Designing a minibinder against a PemK/MazF toxin

A tyrosine on a target loop, touched by side chains from two binder helices, is the landmark of this site. It belongs to a type II toxin-antitoxin system PemK/MazF family toxin from Bacillus weihaiensis.

Target sequence: MVAPVPLDINTVTGQYKGAIKRMDTQKQQEILKWLNTQTLYFRWENSFNPESLIKYNRGDIIFTNFGRNIGSEFNGLHYAAVLDDNDKSSETLMIVPLSSLDENESEDDLHEMDAFLGTIPAINNKKVFARVAQMRSLSKIRIYNPKKAEQTKYRLTSPQLDIIDEKIRRYFTSIPKKED

Starting binder, 67 residues: DDDDDDDDEAAEEAEDFLSAAHRILDQIEDSDSPADLEQILSELADLGDPSRYYFAQFVRNALRSNR

All structures and outcomes here are computed, and none has been confirmed by experiment.

The tyrosine is target Y144. The binder's first helix runs past it and on to target L40 and R43, its third helix meets target W44, and its acidic N-terminal tail reaches target Y79. Each round makes substitutions in the template, the best design so far.

Round 1. What does D5->N/E13->K/F17->W do? Binder D5 has no stable partner, but F17 rests on target Y144, while E13 hydrogen-bonds to target Y144 and the K147 backbone and lies against P146.

Result: Predicted affinity decreases, and the template stays. The variant cannot be placed reliably, so its contacts are unknown. A lysine beside target K147 may be repelled, or the tryptophan may crowd Y144.

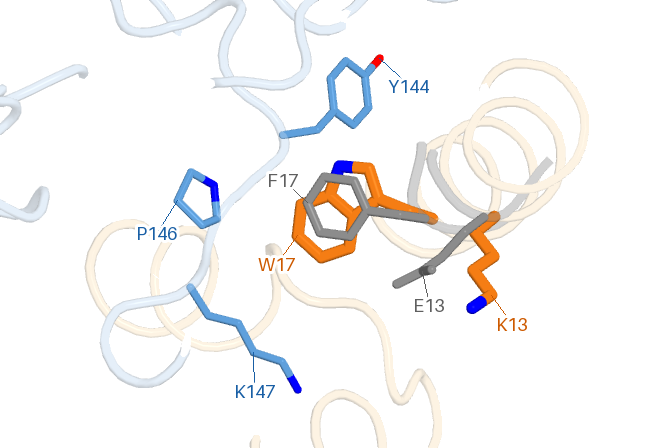
E13->K/F17->W near target Y144, P146 and K147, with old side chains gray, new ones orange and target residues blue. The close-ups each come from a single predicted structure, whose polar contacts are dashed; the discussion ignores those that don't recur across predictions.

Round 2. How does E15->D/R52->E/A62->E fare? Binder R52, on the third helix, leans on target Y144 and hydrogen-bonds to it. Binder E15 grazes target K33 and L77, and binder A62 makes no lasting contact.

Result: Predicted affinity decreases, with no dependable pose, and the substitutions are dropped. Losing the arginine's hold on target Y144 is a plausible cause.

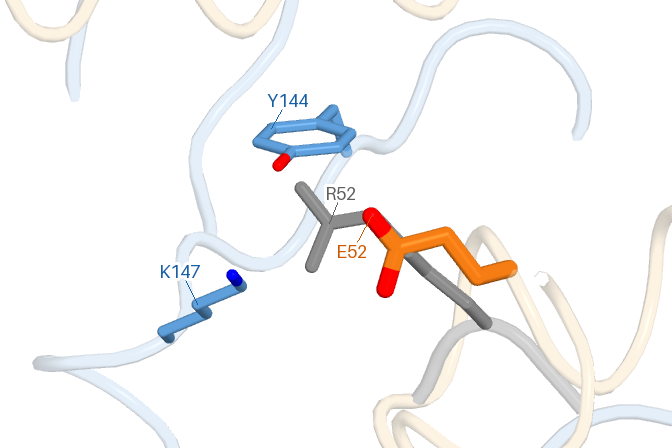
R52->E, laid onto the template's pose, by target Y144 and K147.

Round 3. What about H22->Q/L25->W on the first helix? Binder H22 sits against target T39 and L40 and hydrogen-bonds to R43 and the N36 backbone. Binder L25 lies along target R43.

Result: The pair decreases predicted affinity and is set aside. The binding mode is uncertain, but glutamine may fail to replace the histidine's bonds, or tryptophan may be too bulky.

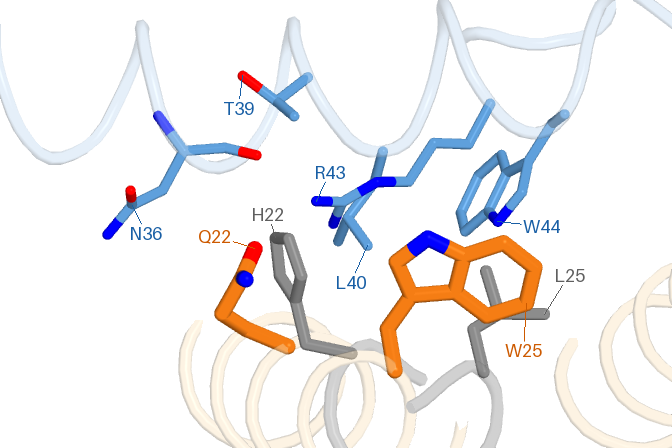
H22->Q/L25->W beside target N36, L40 and R43.

Round 4. What follows from E13->Y/E15->N/N61->D? Binder E13 holds the target's Y144 loop, E15 brushes target K33 and L77, and binder N61 has no regular partner.

Result: Predicted affinity decreases and the template is unchanged. Without a trustworthy pose, there are no contacts to explain why.

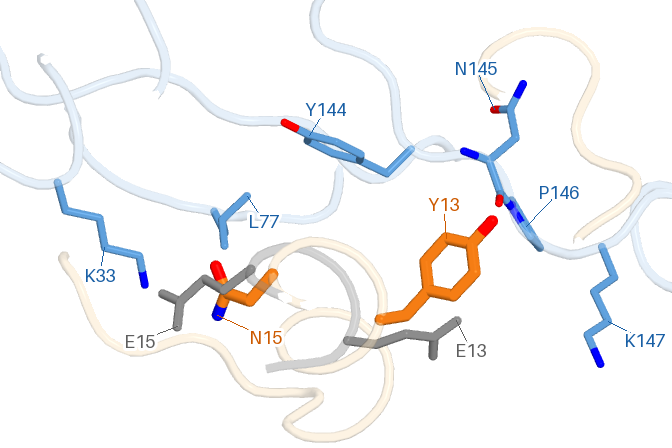
E13->Y/E15->N with target K33, L77, Y144 and K147.

Round 5. Where does E13->F/S51->E lead? It replaces the glutamate bonded to target Y144 and K147, along with a third-helix serine that just reaches target N145.

Result: A decrease in predicted affinity rules the variant out, and its placement is unclear. Phenylalanine cannot make the glutamate's hydrogen bonds, though the new charge at binder position 51 could equally be responsible.

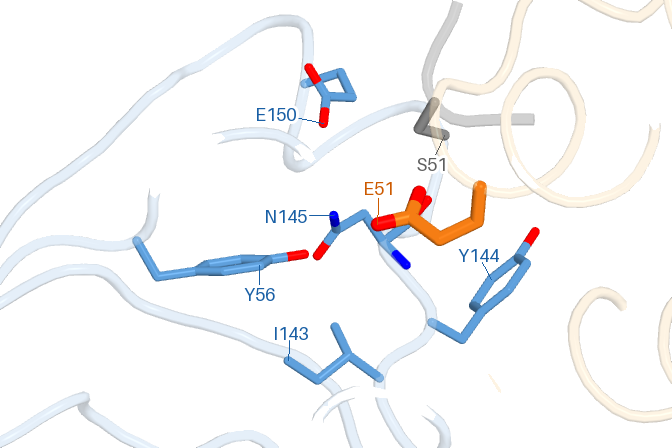
S51->E, laid onto the template's pose, near target Y144, N145 and E150.

Round 6. What is the effect of D7->Q/A62->S? In the binder's tail, D7 touches and hydrogen-bonds to target Y79 and forms a salt bridge with target K148. Binder A62 has no steady partner.

Result: Predicted affinity decreases, so the starting design remains the template. No reliable pose emerges, but neutral glutamine cannot keep the salt bridge, which is the likely cost.

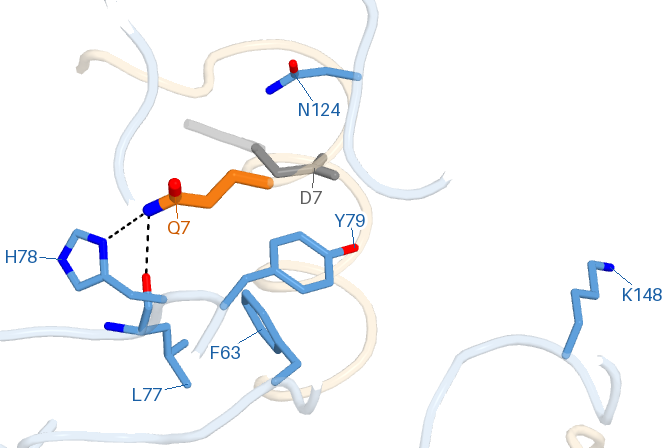
D7->Q among target Y79, N124 and K148.

Round 7. How does the design respond to E13->L/E15->A/Y54->W? Binder E13 engages the target's Y144 loop, and E15 skims target K33 and L77. Binder Y54, on the third helix, covers target S52, L53 and I54 and hydrogen-bonds to the I54 backbone.

Result: Its predicted affinity decreases, and nothing is kept. The modelled complex is too uncertain to single out a cause.

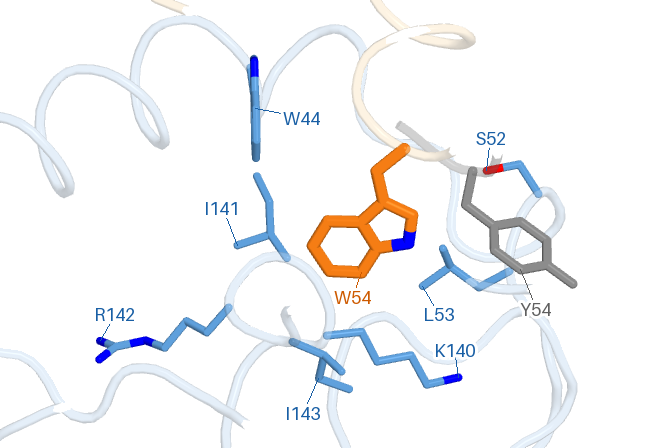
Y54->W near target W44, S52 and L53.

Round 8. What happens with Y53->E/Y54->P? Binder Y53 has no settled contact, while Y54 lies on the target loop from S52 to I54.

Result: Predicted affinity increases, and this becomes the template. Binder P54 gives up target I54 but nestles against F48, S52 and L53, while binder E53 only grazes S52. Binder L18 also gains contact with target N36. The compact, rigid proline may seat the helix better, although the two substitutions are not tested separately.

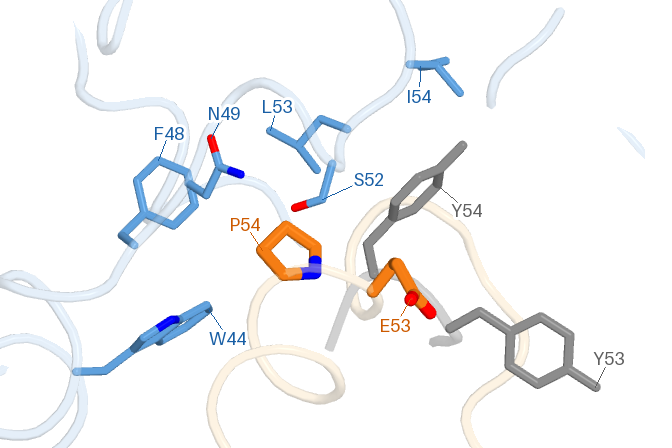
Y53->E/Y54->P against target F48, S52, L53 and I54.

Round 9. What does A14->V/L18->V do to the first helix? Binder A14 touches target L77 and Y144, and binder L18 meets target N36, T37 and L40.

Result: The pair increases predicted affinity and is carried forward. Binder V14 keeps its partners and adds target F63, V18 retains the leucine's contacts, and binder E15 now rests on target K33. A little more bulk at one position and a little less at the other probably fit the helix more closely to this largely nonpolar surface.

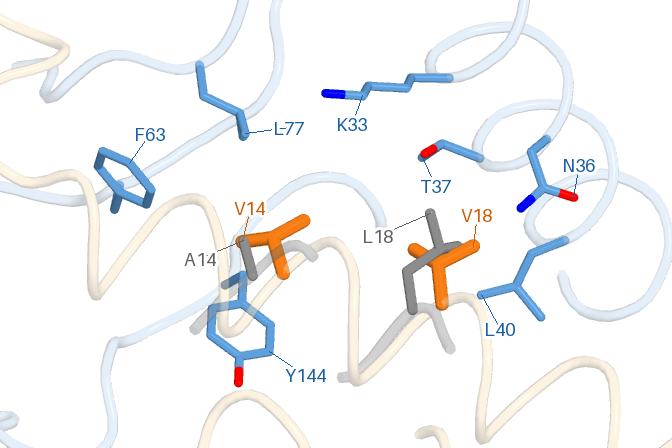
A14->V/L18->V facing target N36, T37, L40, F63, L77 and Y144.

Round 10. How about E9->Y/D26->W/D49->E? Binder D26 forms a salt bridge with target R43. Binder E9 lightly touches target K148, as loop residue D49 does target N145 and P146.

Result: Predicted affinity decreases, and the round 9 template stands. Binder Y9 finds no stable partner, W26 hardly reaches target R43, and E49 lies against target K147. The backbone of binder L25 gains a hydrogen bond to target R43, while binder E13 loses its bond to target Y144. The missing salt bridge may outweigh the gains.

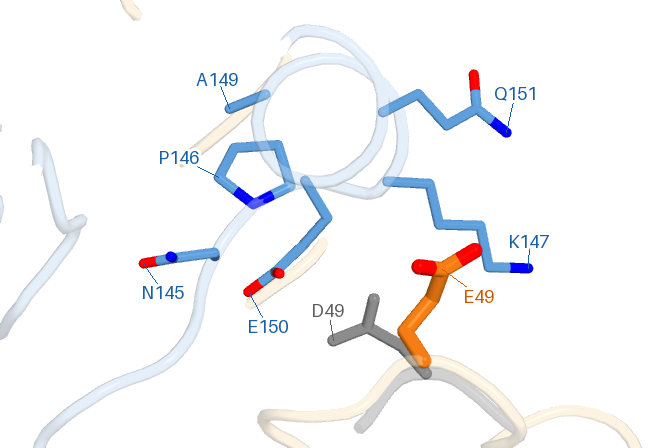
D49->E near target N145, P146 and K147.

Round 11. What comes of D4->Y/A10->Y/H22->D? In the template, D4 hydrogen-bonds to the backbone of target S100, A10 tucks against target F63 and P146, and H22 bonds to target N36 and R43.

Result: Predicted affinity decreases sharply, and the variant, which has no credible pose, is discarded. Tyrosine may not fit the alanine's space, and aspartate probably cannot reproduce the histidine's contacts.

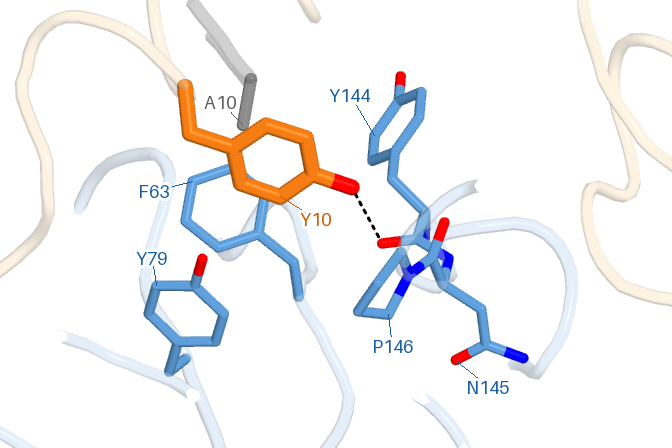
A10->Y beside target F63, Y79 and P146.

Round 12. What does E13->Y/D46->I change? Binder E13 still bonds to target Y144 and K147, while D46, on the second helix, only brushes target K147.

Result: Predicted affinity is essentially unchanged, so the template is retained. Binder Y13 lies on target P146 and K147 without hydrogen bonds, I46 makes no lasting contact, and binder R52 loses its bond to target Y144. The ring's packing may offset the lost bonds, suggesting that glutamate is not essential here in this template.

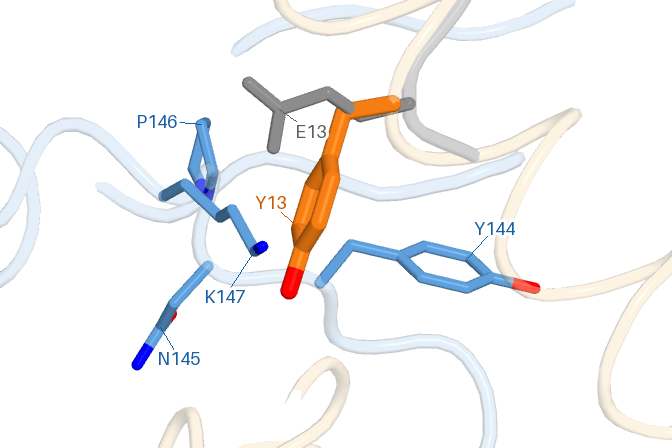
E13->Y alongside target Y144, P146 and K147.

Round 13. And E13->W/V14->M? Both binder residues touch target Y144, with E13 also on target P146 and K147, and V14 on target F63 and L77.

Result: Predicted affinity decreases, and neither substitution is kept. The binder shifts, leaving both new side chains on target Y144 alone. Binder A10 leaves target P146, while target Y144 loses its packing with binder F17 and its hydrogen bond to R52. The added bulk seems to push the helix out of place.

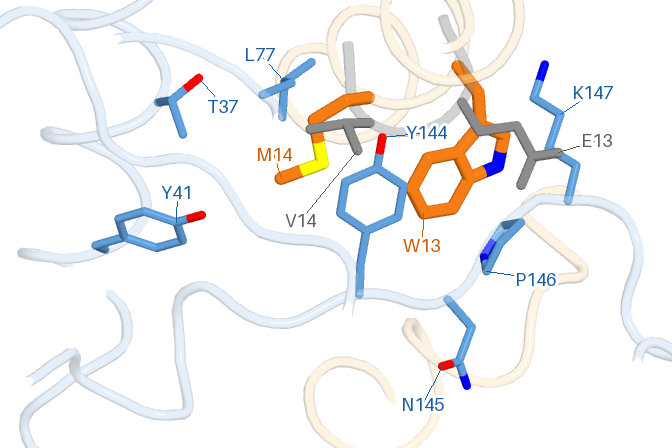
E13->W/V14->M with target L77, Y144 and P146.

Round 14. What is the outcome of D1->N/D4->N/A11->V? Binder D1 has no fixed partner, D4 bonds to the target S100 backbone, and A11 scarcely meets target F63 and L77.

Result: Predicted affinity increases, and all three enter the template. The backbone of binder N1 hydrogen-bonds to target Q26. Binder N4 and V11 both press on target L77, with N4 bonding to its backbone. Binder D3 gains a salt bridge to target R68 and contact with N75, though it also nears the like-charged E30. A less acidic tail may settle more easily here, and valine may add useful nonpolar contact.

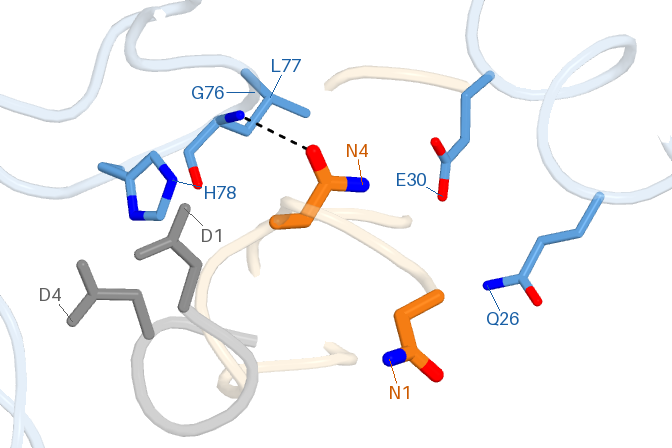
D1->N/D4->N, with the old binder laid onto the new pose, near target Q26, E30 and L77.

Round 15. How does H22->D/S51->M turn out? Binder H22 bonds to target N36 and R43 and lies on T39 and L40. Binder S51 now hydrogen-bonds to the target N145 backbone.

Result: Predicted affinity decreases, leaving the template as it is. Binder D22 makes only glancing contact with target N36, L40 and R43, and M51 lies on target E150. Binder V18 loses target N36, D49 loses target E150, and R52 loses its bond to the target N145 backbone. Both substitutions remove hydrogen bonds, so either could be responsible.

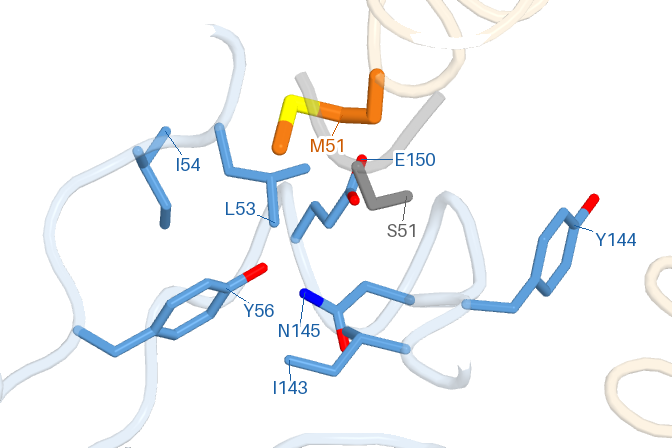
S51->M near target Y144, N145 and E150.

The best design overall is the round 14 template, which carries D1->N/D4->N/A11->V/A14->V/L18->V/Y53->E/Y54->P. Its predicted affinity is far above the starting design's, and its interface is modelled with confidence.

Final sequence: NDDNDDDDEAVEEVEDFVSAAHRILDQIEDSDSPADLEQILSELADLGDPSREPFAQFVRNALRSNR

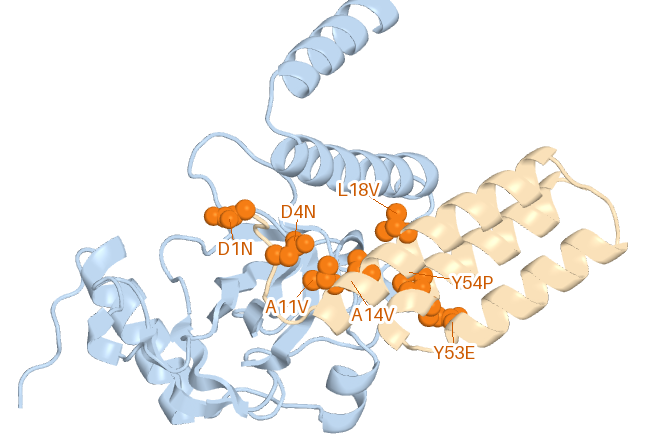
The whole final complex, with the target pale blue, the binder pale orange and side chains that differ from the start as orange spheres.

The predictions favor modest nonpolar side chains along the binder's first helix: alanine at 10 and valines at 11, 14 and 18, facing target F63, L77 and L40. Target Y144 is best left flanked by the binder's aromatic F17 and hydrogen-bonding R52, while binder position 13 can take glutamate or, in one setting, tyrosine. Around target R43, the favored binder residues are histidine at 22 and an acid at 26, joined by the untested E29.

On the third helix, the preferred design sets a compact P54 against target F48 and keeps the aromatic F55 and F58 on target W44. Its tail has neutral amides at 1 and 4, with acids at 3, 6 and 7 pairing with target R68, K126 and K148. Because substitutions come in groups, each preference is an inference, but the predictions argue against large side chains at binder positions 10 and 14, replacing H22, reversing the charge of R52, and giving up the salt bridges of D7 and D26.